# Reading a nanobody interface with ribosomal protein L30e

The target was the 50S ribosomal protein L30e of Candidatus Sysuiplasma superficiale, and the binder was a 116-residue nanobody.

Target sequence: MSMDIEGAIKLAVADGKVVMGERSVERCLQKKKAKAVVYASNAPAAAHYSRLRSVRTYRYSGGSVELGAACGKPFSVSVVAITDDSSAQLLGE

Starting binder: EVQLVESGGGQVETGGSLRLSCQASGSISSLKIVAWFRQRPGKEREFVATIKMSNDITTYGSSVKGRFTISRDNAKSTVYLQMNSLKPEDTAVYYCYALQGGLQSWGQGTQVTVSS

The structures and the effects of each sequence change were computed, not measured. Numbering is sequential along each chain rather than by an antibody scheme, and every substitution was in the binder.

The starting design lay against the target's N-terminal helix. Framework residues Phe37, Phe47 and Trp106 together covered target Met3, Gly7, Lys10 and Leu11. CDR1 and CDR2 met target Ala14 and Asp15, while CDR3 reached Leu11 and a second helix carrying Ser86 and Leu90. This design was the first running best.

## Step 1: Tyr97→Glu/Gly102→Tyr

In CDR3, Tyr97 packed against target Leu11, and Gly102 grazed target Ser86. With both replaced, predicted binding fell sharply relative to the running best. No reliable pose emerged. A carboxylate beside a leucine is plausibly costly, but the two effects could not be separated.

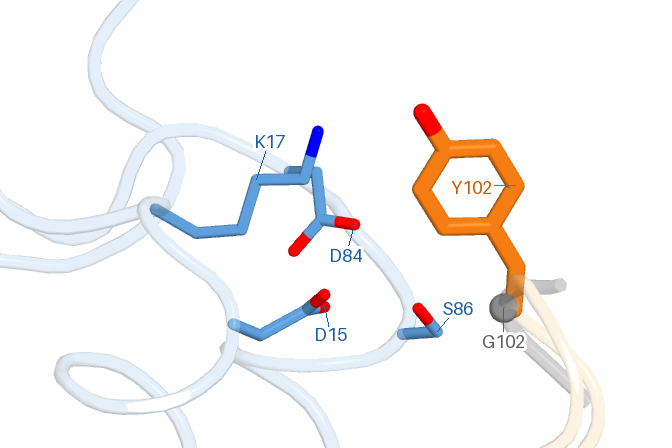
Gly102→Tyr overlaid on the earlier pose near target Asp15, Lys17, Asp84 and Ser86, with the old residue gray, the new orange and the target blue. Dashes in these pictures mark polar contacts in a single prediction; only those that persist from model to model count as bonds in the text.

## Step 2: Leu103→Ala

Leu103, in CDR3, had no persistent contact with the target. The variant's affinity was estimated to be close to that of the running best, which stayed in place. Alanine made no steady contact either, suggesting that this side chain mattered little to the interface.

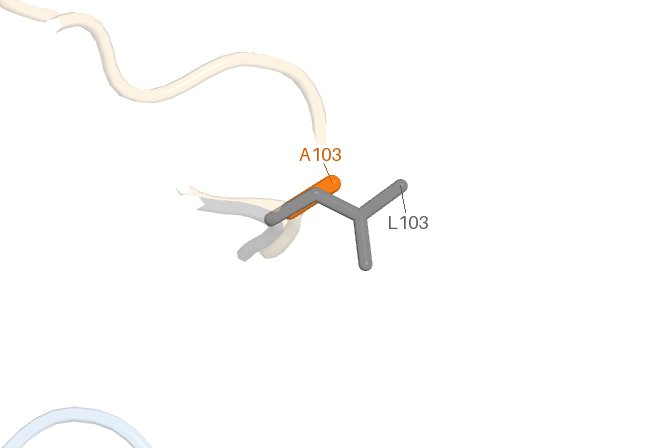
Leu103→Ala, with no target residue near enough to draw.

## Step 3: Gly102→His

Here Gly102, at the edge of target Ser86, was replaced alone. The result was predicted to bind about as tightly as the running best and was not kept. Histidine only brushed target Asp84 and Ser86, so there was apparently room for a ring but little reward.

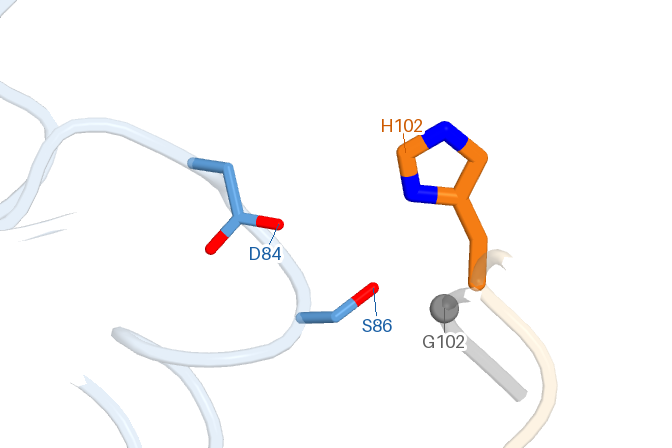
Gly102→His beside target Asp84 and Ser86.

## Step 4: Lys52→Trp/Leu99→Tyr

Lys52 in CDR2 hydrogen-bonded to the backbone of target Ala14, and Leu99 in CDR3 lightly touched target Asp15. Under these substitutions, predicted affinity dropped steeply. The binder could not be placed confidently. Two bulky rings may have crowded the end of the helix, and tryptophan lacks lysine's flexible, charged tip.

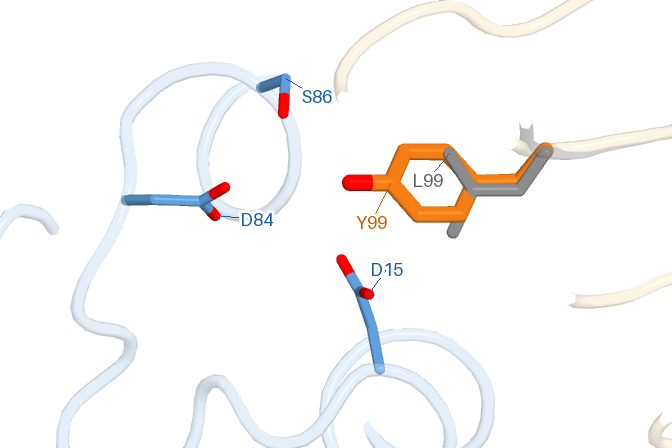
Leu99→Tyr overlaid on the earlier pose near target Asp15, Asp84 and Ser86.

## Step 5: Ile33→Thr/Tyr97→Leu

Ile33 in CDR1 rested on target Ala14 and Asp15, and Tyr97 on target Leu11. Modelled binding went down against the running best. The pose was uncertain, though both replacements offered less surface for packing, which may have loosened the fit.

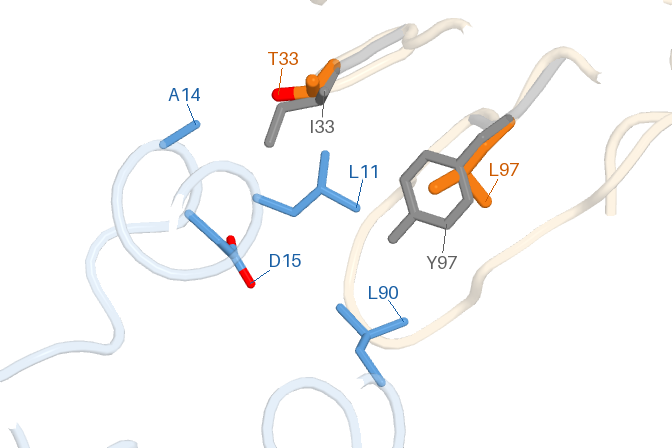
Ile33→Thr/Tyr97→Leu overlaid on the earlier pose with target Leu11, Ala14, Asp15 and Leu90.

## Step 6: Gln104→Asp

Gln104 in CDR3 hydrogen-bonded to the backbone of target Ser86 and lay against target Leu90. The variant's estimated affinity was far below that of the running best. No dependable pose was found. Aspartate is shorter, cannot donate a side-chain hydrogen bond and brings negative charge toward an already acidic surface, any of which could explain the loss.

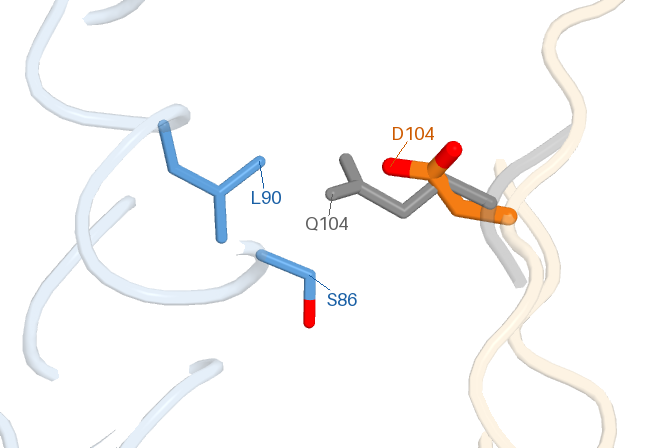
Gln104→Asp overlaid on the earlier pose near target Ser86 and Leu90.

## Step 7: Ile33→Val/Thr59→Lys

Ile33 contacted target Ala14 and Asp15, while Thr59 in CDR2 leaned on target Lys10. This pair gave a much looser predicted binder than the running best. Its placement was unresolved. Repulsion between the new lysine and target Lys10 was a reasonable suspect, although valine's share was unknown.

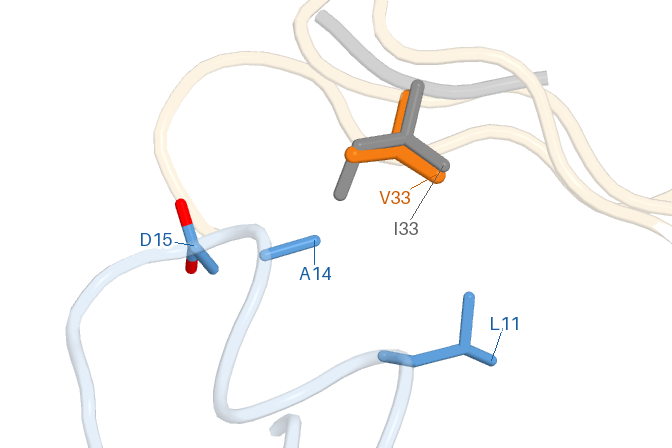
Ile33→Val with target Leu11, Ala14 and Asp15.

## Step 8: Ile33→Tyr

This time only Ile33, against target Ala14 and Asp15, was changed. Under tyrosine, predicted affinity fell a long way. There was no convincing pose, and the ring was probably too large for a position so close to the target helix.

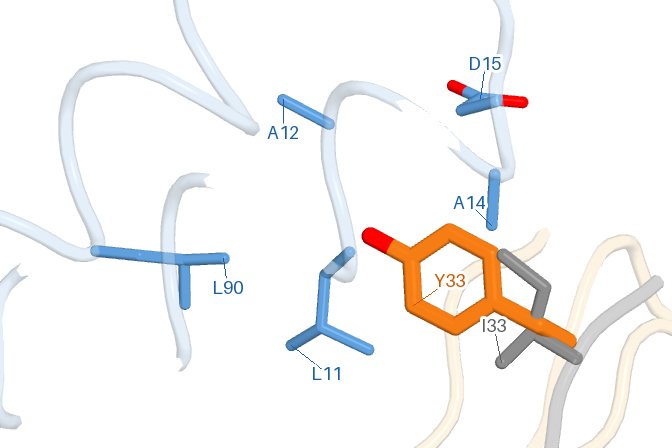
Ile33→Tyr amid target Leu11, Ala12, Ala14, Asp15 and Leu90.

## Step 9: Tyr97→Gln/Leu99→Ala

Tyr97 covered target Leu11, and Leu99 just reached target Asp15. With these substitutions, computed binding was far weaker than for the running best. The complex had no settled arrangement. Both changes removed nonpolar surface from CDR3, perhaps leaving too little to hold against the helix.

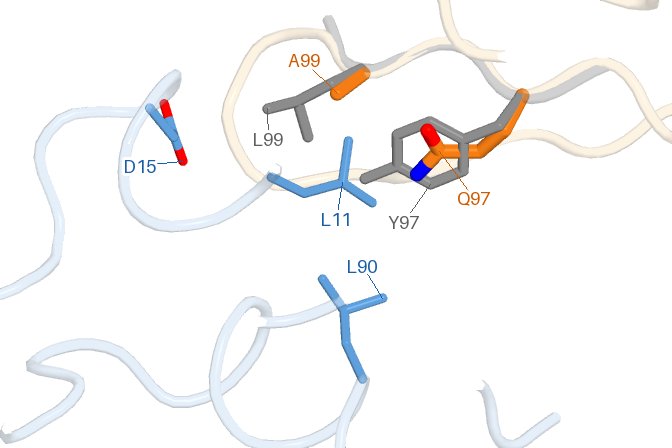
Tyr97→Gln/Leu99→Ala overlaid on the earlier pose with target Leu11, Asp15 and Leu90.

## Step 10: Leu99→Val/Gly102→Ala

Leu99 and Gly102 made only glancing contacts, with target Asp15 and Ser86 respectively. Affinity was nevertheless estimated to be much lower than that of the running best. No trustworthy pose resulted, and such faint contacts did not explain the drop. An altered CDR3 shape was one possibility.

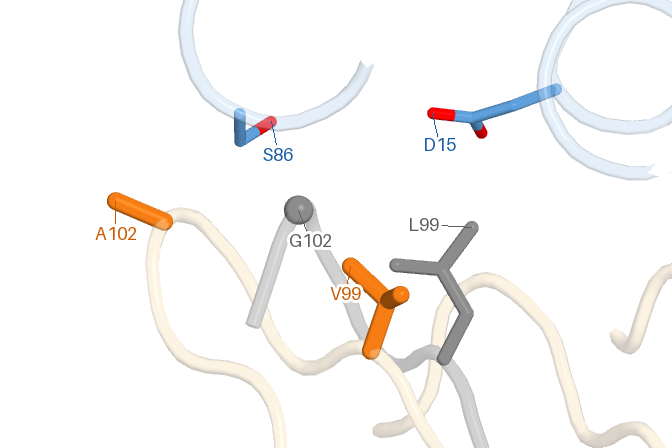
Leu99→Val/Gly102→Ala near target Asp15 and Ser86.

## Step 11: Leu31→Ile/Ile33→Val

Within CDR1, Leu31 had no lasting target contact, whereas Ile33 packed against target Ala14 and Asp15. The resulting binder was predicted to be looser than the running best. Its pose was unclear, and the contacts could not show which conservative change was responsible.

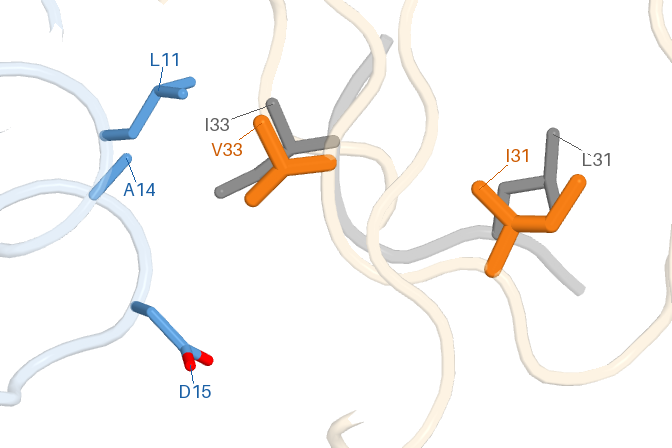
Leu31→Ile/Ile33→Val with target Leu11, Ala14 and Asp15.

## Step 12: Lys32→Arg

Lys32 in CDR1 lay against target Asp15 and formed a salt bridge with it. Under arginine, predicted affinity went up, and the variant became the running best.

Arg32 bridged both Asp15 and Asp84 of the target, probably because its broad guanidinium group can serve two carboxylates. Binder Lys52 exchanged its bond to target Ala14 for a backbone hydrogen bond and a salt bridge with Asp15. The backbone of binder Gly102 gained a hydrogen bond to target Ser86, while binder Gln104 lost its packing against Leu90.

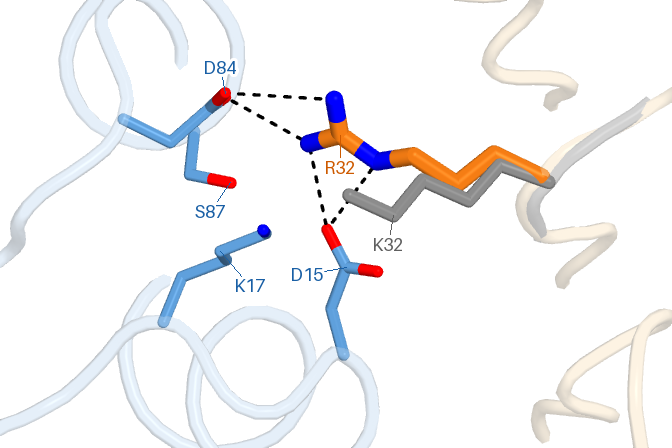
Lys32→Arg, with the old binder overlaid on the new pose, near target Asp15, Lys17, Asp84 and Ser87.

## Step 13: Ile33→Val/Gly102→Ser

Ile33 now touched target Leu11, Ala14 and Asp15, and Gly102 bonded through its backbone to target Ser86. With both replaced, predicted binding rose, and this design took over as the running best, with Arg32 retained.

Val33 touched only Asp15, and Ser102 preserved the backbone bond. Binder Arg32 gained a hydrogen bond to target Ser87, binder Thr59 and Tyr60 engaged target Lys10, and binder Trp106 left target Met3. The binder may have settled into a better fit, but neither substitution could be credited alone. Valine had appeared in two unfavorable pairs earlier, so context probably mattered.

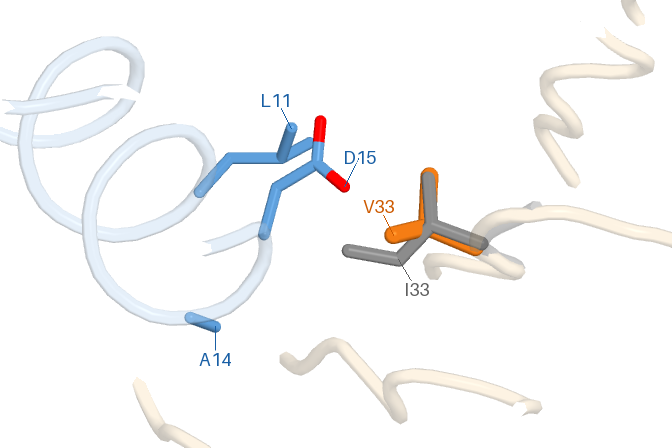
Ile33→Val beside target Leu11, Ala14 and Asp15.

## Step 14: Arg32→Gln/Ser102→Gln

Arg32 held target Asp15, Asp84 and Ser87, and the Ser102 backbone bonded to target Ser86. The variant's estimated affinity was far lower than that of the running best.

The pose shifted: Gln32 merely skimmed target Ser86, Gln102 bonded to target Gln89, and binder Phe37 and Phe47 lost target Leu11. Removing the charge between the two aspartates was the likeliest cause, though it was not tested separately.

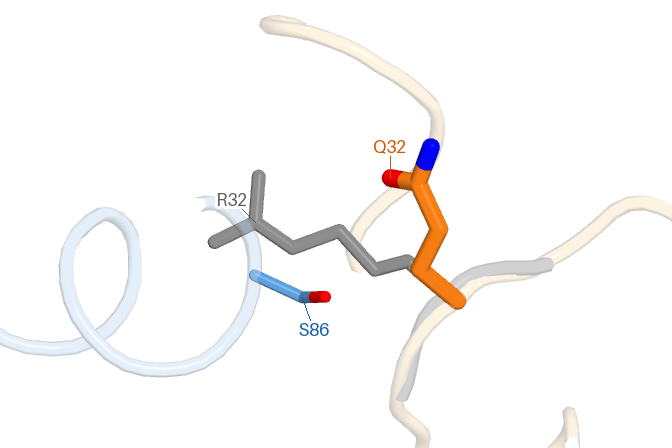
Arg32→Gln, with the old binder overlaid on the new pose, near target Ser86.

## Step 15: Lys52→His/Tyr97→Ile

Lys52 made a salt bridge and a backbone hydrogen bond with target Asp15, while Tyr97 packed against target Leu11 and Leu90. The new design was a much weaker predicted binder than the running best.

His52 still touched Asp15 but made neither polar interaction, as might be expected of a shorter, mostly neutral residue. Ile97 reached both leucines. This pointed toward position 52 without clearing the isoleucine.

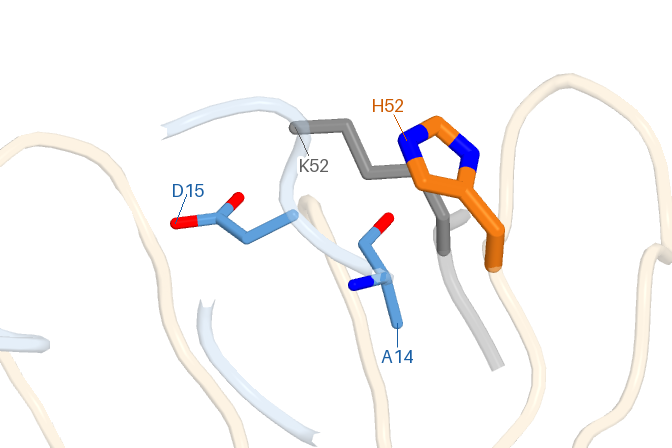
Lys52→His near target Ala14 and Asp15.

## Step 16: Leu31→Ile/Ser102→Gly

Leu31 still lacked a steady target contact, and Ser102 made its backbone bond to target Ser86. Under this pair, predicted affinity went down.

Ile31 stayed off the target, and Gly102 scarcely met Ser86. Some contacts appeared elsewhere, but binder Arg32 lost target Ser87, and binder Phe37 and Phe47 lost target Leu11. Glycine may have made the loop too flexible, although it had formed that bond in step 12 and Ile31 could also have contributed.

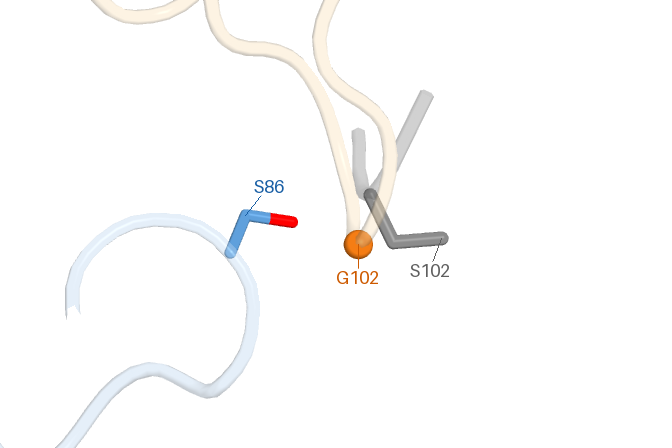
Ser102→Gly beside target Ser86.

## Step 17: Tyr97→Met

Tyr97 spanned target Leu11 and Leu90. With methionine there, computed binding fell below that of the running best. Met97 kept only Leu90, and binder Gln104 lost a hydrogen bond to target Gln89. A broad, rigid ring probably filled this space better than a flexible chain, consistent with the lower predictions for every variant that replaced Tyr97.

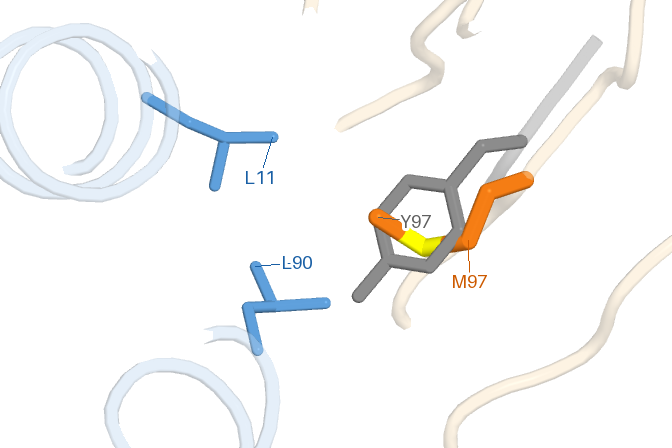
Tyr97→Met with target Leu11 and Leu90.

## The resulting design and what the target favors

The overall best came from step 13 and carried Lys32→Arg/Ile33→Val/Gly102→Ser. Its predicted binding was far better than that of the starting design, although the modelled interface was only moderately confident.

Final binder: EVQLVESGGGQVETGGSLRLSCQASGSISSLRVVAWFRQRPGKEREFVATIKMSNDITTYGSSVKGRFTISRDNAKSTVYLQMNSLKPEDTAVYYCYALQGSLQSWGQGTQVTVSS

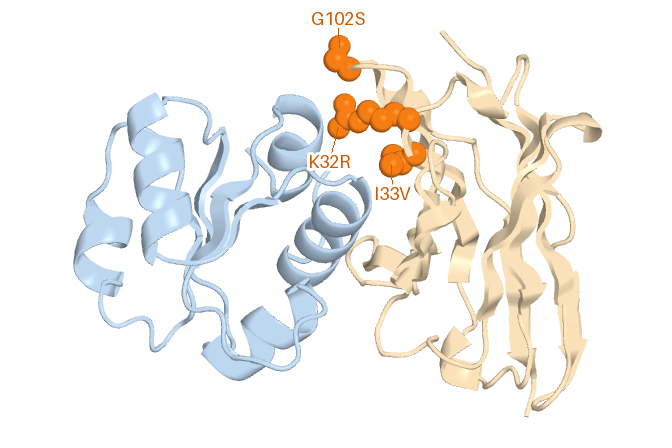
The final complex, with the target pale blue, the binder pale orange and the side chains that differ from the start as orange spheres.

The predictions favored long, positively charged side chains facing the target's acidic patch: arginine at binder position 32 for Asp15 and Asp84, and lysine at 52 for Asp15. Beside this patch, they favored tyrosine at binder position 97 across target Leu11 and Leu90. Binder Phe37, Phe47 and Thr50 also covered Leu11, though they were never varied.

At binder position 33, a compact aliphatic residue suited the target helix, with valine favored only alongside Arg32 and Ser102. Binder Ser102 and Gln104 supplied hydrogen bonds to target Ser86 and Gln89, while position 103 tolerated alanine.

The clearest things to avoid were tyrosine at binder position 33, aspartate at 104 and methionine at 97. Less directly, the paired substitutions argued against removing the charge at 32 or 52, replacing Leu99, or putting lysine at 59 opposite target Lys10.